Scientist: The target is Barstar family protein 2, from Alcaligenaceae: MVNSIDKQVQKLISQGGEFDGQSDLDAVKASLEGAEIACYRADCSKARNRSAVFRAVVKAVDYPEFFGSSFDGLYDCLNDTVADQRVGVGILLDDLHSADPDLEKDMSRLVDVLNEVADHARDQGKVFVFGIKHGGKHPEAVPGVVHNWSETPS

The starting minibinder is: SLEEILAELKVILAENLGAQDAITELLKYVEPGSELAKELAAEYKGYFFNALDAMDAIDEVKYQIAQ

All structures and changes in binding here are predictions, not measurements.

Does A19G/Y44R represent an improvement in binding?

Colleague: Yes, a predicted improvement, so it becomes the parent. Binder position 19 makes no lasting contact either way, and Arg44 only grazes target Pro64, as tyrosine does. Binder Leu9 gains packing on target Trp149, but the substituted residues' own contacts don't explain the gain.

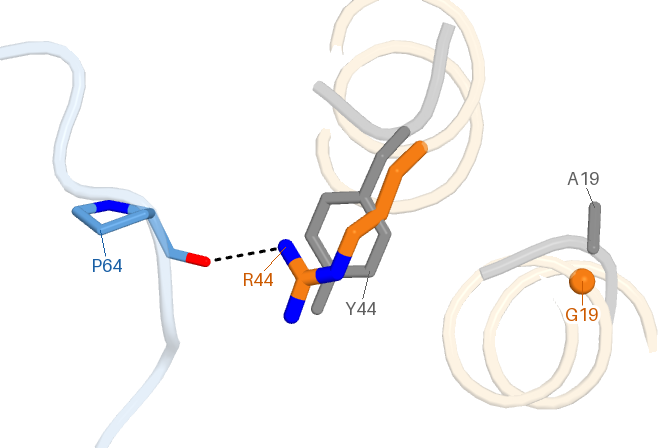
A19G/Y44R near target Pro64, with old side chains gray, new ones orange and target residues blue. The close-ups each come from a single predicted structure, whose polar contacts are dashed; only those that persist from model to model count as bonds in the text.

Scientist: Before I order L27S/E35P, does it hurt binding?

Colleague: No, it's predicted to be essentially neutral, and the parent stays. Neither position holds the target before or after, and losing binder Ala57's contact with target Trp149 appears to cost little.

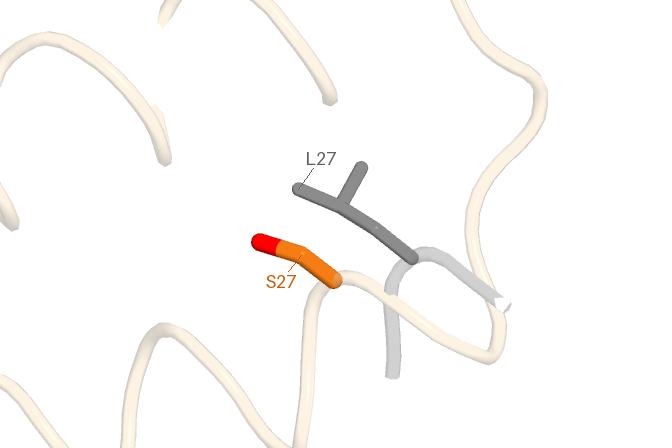
L27S, with no target residue close enough to draw.

Scientist: What's the effect of K45F/E60D?

Colleague: Negative, and strongly so in the prediction. Binder Lys45 forms a salt bridge with target Asp62, whereas phenylalanine merely rests against it, probably a poor trade. The shorter binder Asp60 keeps glutamate's bridge to target Arg48, though it may share the blame.

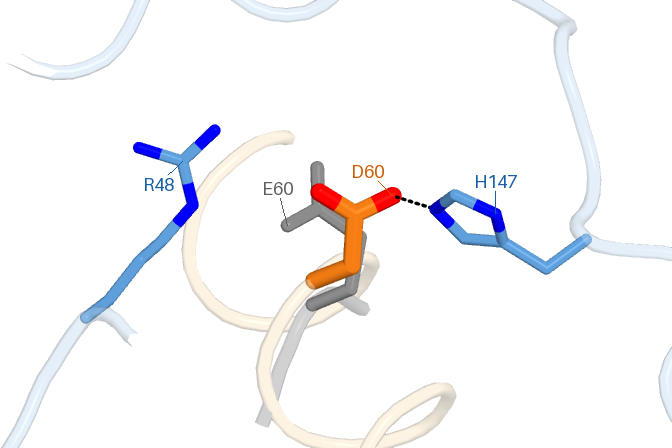
E60D with target Arg48 and His147.

Scientist: Does L9R/A54E push affinity up or down?

Colleague: Neither direction, the prediction suggests, so the parent stays. Binder Arg9 gives up leucine's packing on target Trp149, binder Ala57 loses that contact too, and position 54 stays unengaged. These Trp149 contacts seem dispensable.

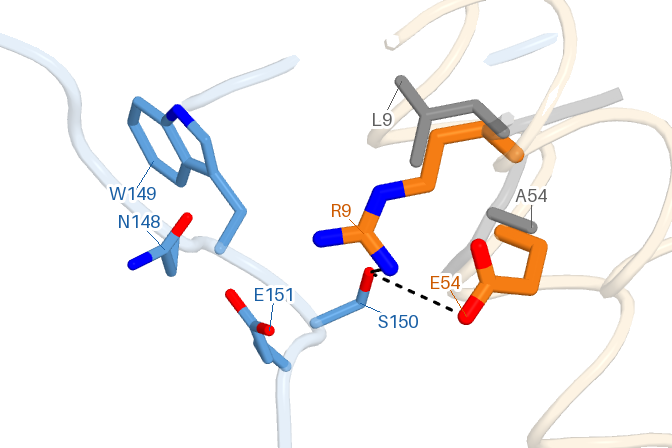
L9R/A54E beside target Trp149 and its neighbors.

Scientist: Pick the word for L52I/M55F: stronger or weaker?

Colleague: Weaker, as modelled. Binder Leu52 lies against target Arg55, Val58, Lys59 and Phe66; isoleucine keeps only the last two, and the pose shifts. Binder Phe55 retains methionine's partners, target Arg55 and Phe66. Branching near the backbone may fit poorly at 52, and new binder contacts from Leu17 and Ala51 to target Phe66 don't compensate.

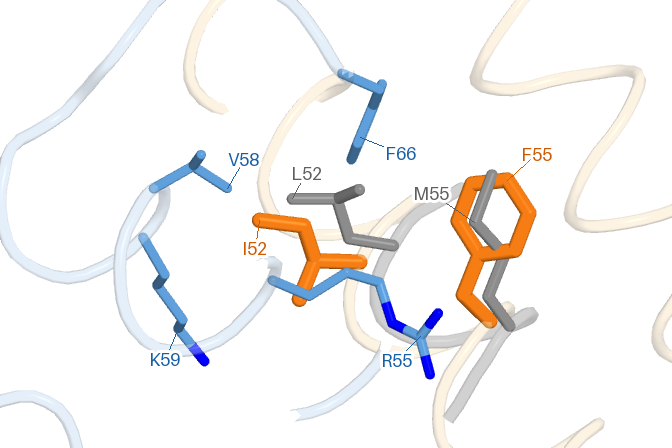
L52I/M55F against target Arg55, Val58, Lys59 and Phe66.

Scientist: Does F48Y/D56R strengthen binding?

Colleague: No, predicted binding gets far weaker, with no reliable placement of the binder. In the parent, Phe48 nestles among target Val58, Pro64, Glu65 and Phe66, while binder Asp56 pairs with target Arg55 and Lys59. Arginine would face two like charges, and tyrosine's hydroxyl may be awkward to bury.

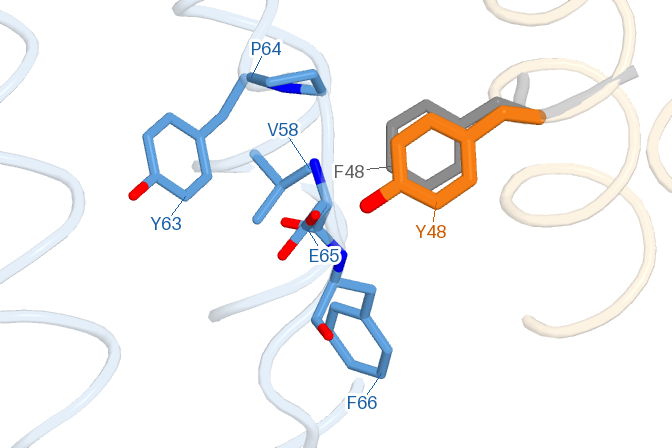
F48Y among target Val58, Pro64, Glu65 and Phe66.

Scientist: Is L52R/D53T an improvement?

Colleague: No, a large predicted regression. Binder Arg52 loses leucine's contacts with target Arg55 and Val58, and binder Thr53 loses aspartate's salt bridge to target Lys59. The pose shifts. Adding positive charge and removing negative charge both plausibly clash with this basic helix.

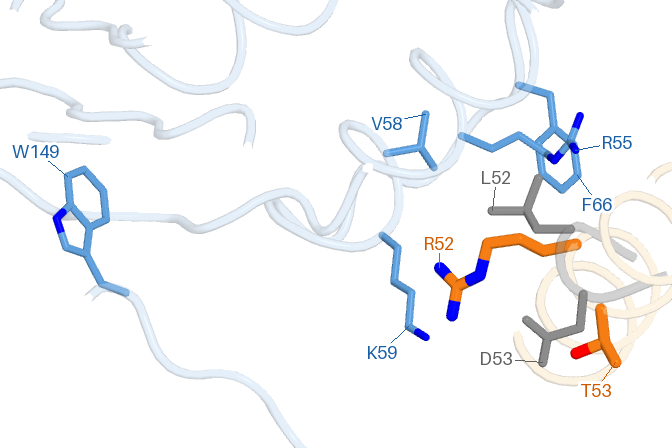
L52R/D53T near target Arg55, Val58, Lys59 and Phe66.

Scientist: Before Q20I/E35P/A54V goes on the order sheet, does it hurt?

Colleague: No, it's predicted to help, and becomes the parent. Binder Gln20 only brushes target Pro64, but isoleucine packs on target Phe66. Binder Val54 newly reaches target Trp149, while Pro35 stays clear. Binder Leu17, Lys45 and Phe49 also gain target Phe66, Pro64 and Val58, respectively. Broader nonpolar packing may explain it, though no single substitution can be credited.

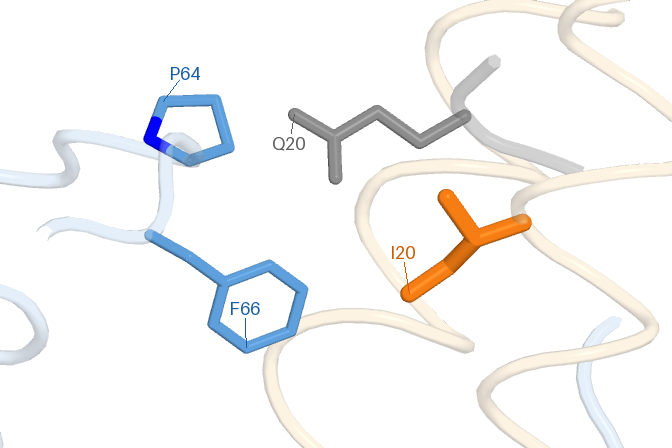
Q20I beside target Pro64 and Phe66.

Scientist: And the effect of L27S/K62E?

Colleague: Positive, by prediction, making this the parent. Neither position contacts the target steadily, before or after, yet the pose shifts. Binder Leu17, Ile20 and Leu52 leave target Phe66, binder Leu17 and Phe48 gain target Phe67, and binder Arg44 hydrogen-bonds to target Pro64's backbone. Extra negative charge might suit the basic site, but the cause is unclear.

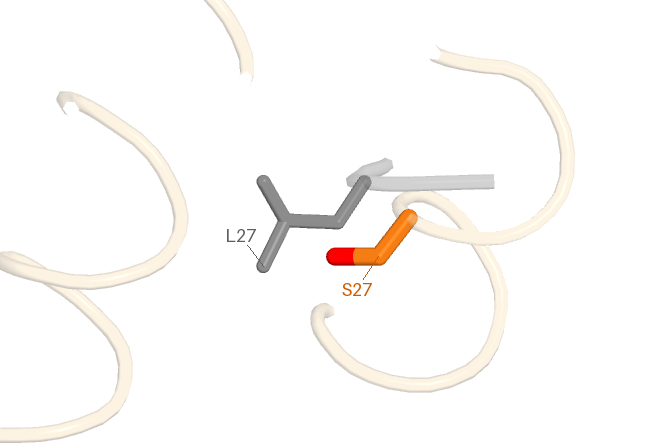
L27S, with no target residue near enough to show.

Scientist: Your opinion on F48K/Y63K: affinity up or down?

Colleague: Down, sharply, in the model. Binder Lys48 finds a salt bridge with target Asp62 and backbone hydrogen bonds, but of phenylalanine's packing partners keeps only target Phe66. Binder Lys63 loses tyrosine's packing on target Arg48. The pose shifts, and the new polar contacts apparently can't replace the rings.

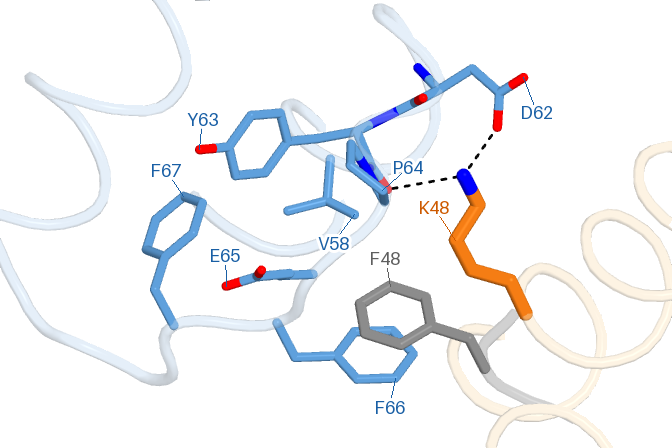
F48K near target Asp62, Tyr63, Pro64 and Phe66.

Scientist: Is L17V/F48Y/Y63W stronger or weaker?

Colleague: Much weaker, as predicted. Binder Val17 no longer reaches target Phe67. Binder Tyr48 hydrogen-bonds to the target loop's backbone but loses target Val58 and Phe67, while binder Trp63 keeps target Arg48 and adds Ala141. In the shifted pose, binder Phe49 also loses packing, so the nonpolar center seems to loosen.

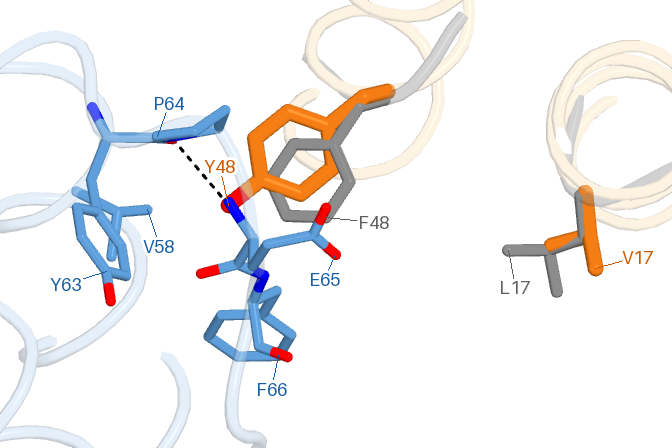
F48Y/L17V near target Val58, Pro64 and Phe66, with the old binder laid onto the new pose.

Scientist: Does R44F/F48L/F49L strengthen binding?

Colleague: No, it's expected to get far weaker. Binder Phe44 packs on target Pro64 in place of arginine's hydrogen bond. Binder Leu48 retains only target Pro64 and Glu65, and binder Leu49 loses phenylalanine's hold on target Val58, Lys59, Asp62 and Pro64. Being nonpolar seems insufficient here without the rings' size and shape.

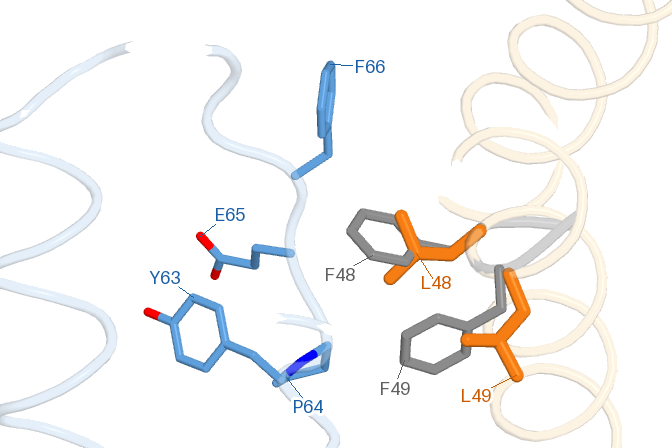
F48L/F49L near target Pro64, Glu65 and Phe66, with the old binder laid onto the new pose.

Scientist: Does D56K/E60S/Y63F improve on the parent?

Colleague: No, it's a large predicted regression, with no dependable pose. Binder Asp56 and Glu60 supply salt bridges to target Arg55, Lys59 and Arg48; lysine reverses one charge and serine removes the other. That likely matters more than trimming the hydroxyl from binder Tyr63, which lies on target Arg48.

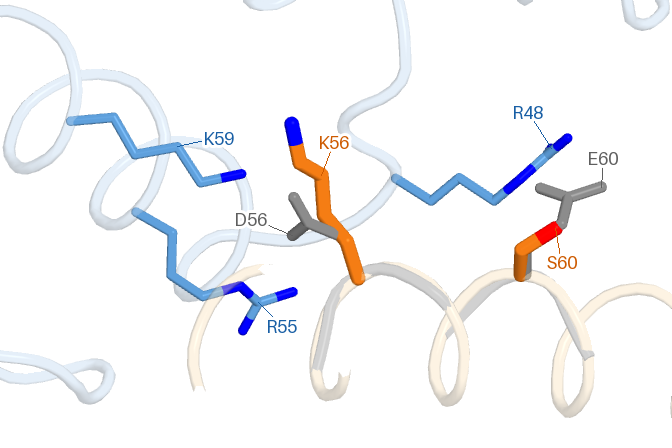
D56K/E60S facing target Arg48, Arg55 and Lys59, with the variant laid onto the parent's pose.

Scientist: Before I order K45Y/D53E, does binding suffer?

Colleague: Yes, it's predicted to. Binder Tyr45 swaps lysine's salt bridge to target Asp62 for a hydrogen bond and leaves target Pro64. Binder Glu53 preserves the bridge to target Lys59. The pose shifts and binder Phe49 loses much of its packing, which a new bridge from binder Arg44 to target Glu65 apparently can't offset.

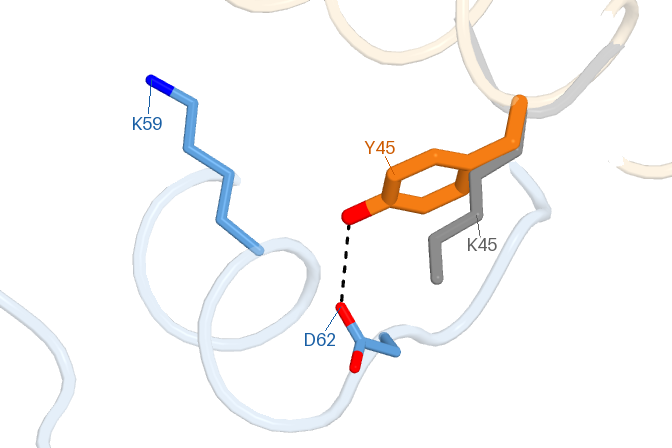
K45Y near target Lys59 and Asp62, with the old binder laid onto the new pose.

Scientist: What does F48S/D59E do?

Colleague: Negative, by a wide predicted margin. Binder Ser48 touches only target Pro64, and the pose shifts, pulling binder Phe49 and Leu52 off target Val58. Binder Glu59 keeps aspartate's hydrogen bond to target Asn49 and bridge to target Arg55, so the missing ring is the likelier cause.

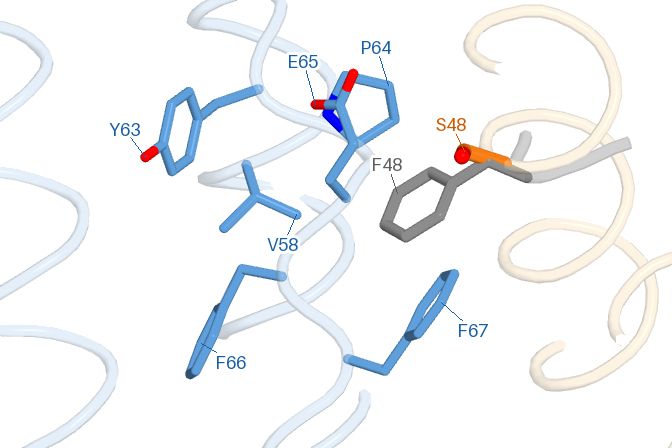
F48S among target Val58, Pro64, Phe66 and Phe67.

Scientist: Would F48L/E60K push affinity up or down?

Colleague: Far down, the prediction says. The binder docks differently, with Leu48 against target Asp112, Val113 and Glu116 instead of the Pro64 loop. Binder Lys60 loses glutamate's bridge to target Arg48. Less packing together with charge repulsion may make the original site unattractive.

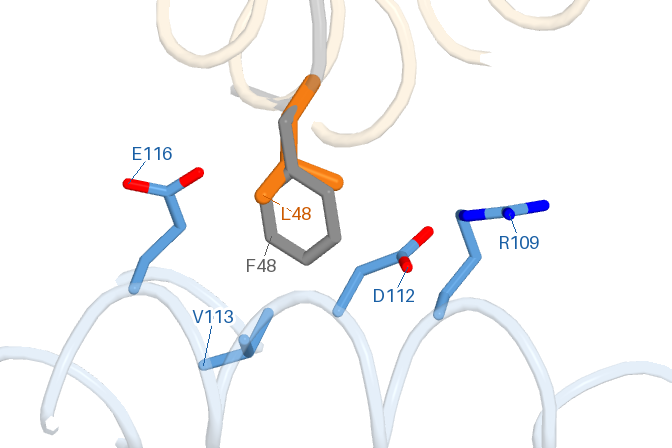
F48L against target Asp112, Val113 and Glu116, with the old binder laid onto the new pose.

Scientist: Stronger or weaker for L52V/D59Q?

Colleague: Much weaker in the prediction, which finds no convincing pose. Valine probably can't span binder Leu52's partners, target Arg55, Val58, Lys59 and Phe67. Glutamine could still hydrogen-bond to target Asn49, but lacks the charge that pairs binder Asp59 with target Arg55.

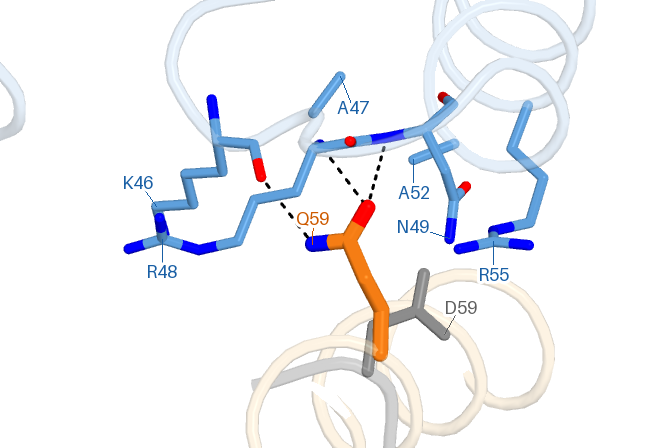
D59Q near target Arg48, Asn49 and Arg55.

Scientist: Does F48L/L52V/E60Y strengthen binding?

Colleague: No, predicted binding is far weaker. Binder Leu48 touches target Asp62, Pro64 and Phe67, but loses Val58, Glu65 and Phe66. Binder Val52 keeps only target Arg55 and Lys59, and binder Tyr60 forfeits the bridge to target Arg48. The pose shifts, with packing and charge pairing both apparently eroded.

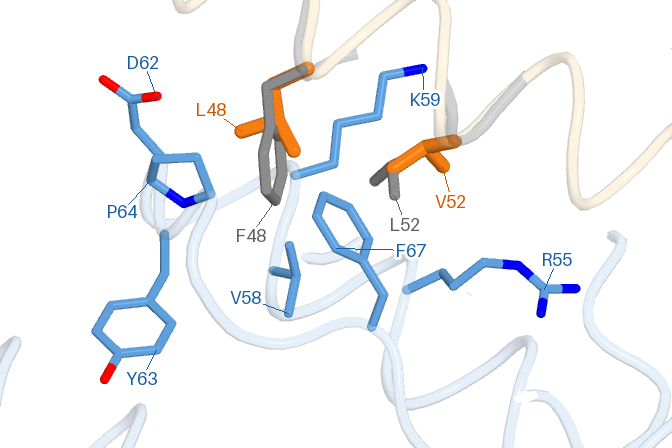
F48L/L52V near target Arg55, Val58, Pro64 and Phe67, with the old binder laid onto the new pose.

Scientist: Which design is best overall?

Colleague: The one carrying A19G/Q20I/L27S/E35P/Y44R/A54V/K62E, predicted to bind far better than the start, with a confidently modelled interface: SLEEILAELKVILAENLGGIDAITELSKYVEPGSPLAKELAAERKGYFFNALDVMDAIDEVEYQIAQ

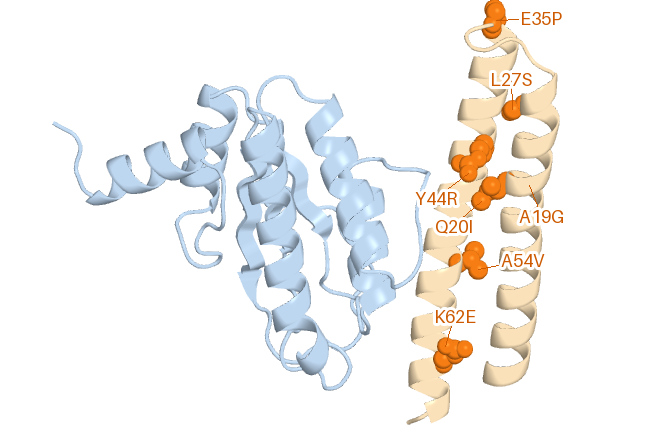
The final complex, with the target pale blue, the binder pale orange and side chains that differ from the start as orange spheres.

Scientist: So what does this target want from a binder?

Colleague: The predictions favor a nonpolar center on the binder's second helix. Phe48, Phe49 and Leu52 cover target Val58 and the loop from Asp62 to Phe67, with binder Met55 and Leu17 also meeting target Phe67.

Beside that, they favor matched charges. Binder Asp53, Asp56, Asp59 and Glu60 face target Lys59, Arg55 and Arg48, and binder Tyr63 rests on that Arg48. At the other end, binder Lys45 pairs with target Asp62, and binder Arg44 bonds to target Pro64's backbone.

The gains come from changes around this center that leave its residues in place. Substitutions always come in groups, so individual blame is inferred, but the predictions argue against replacing binder Phe48 even with tyrosine, replacing Leu52 even with isoleucine or valine, putting an aromatic at 45, or neutralizing or reversing the acids that face the target's basic residues.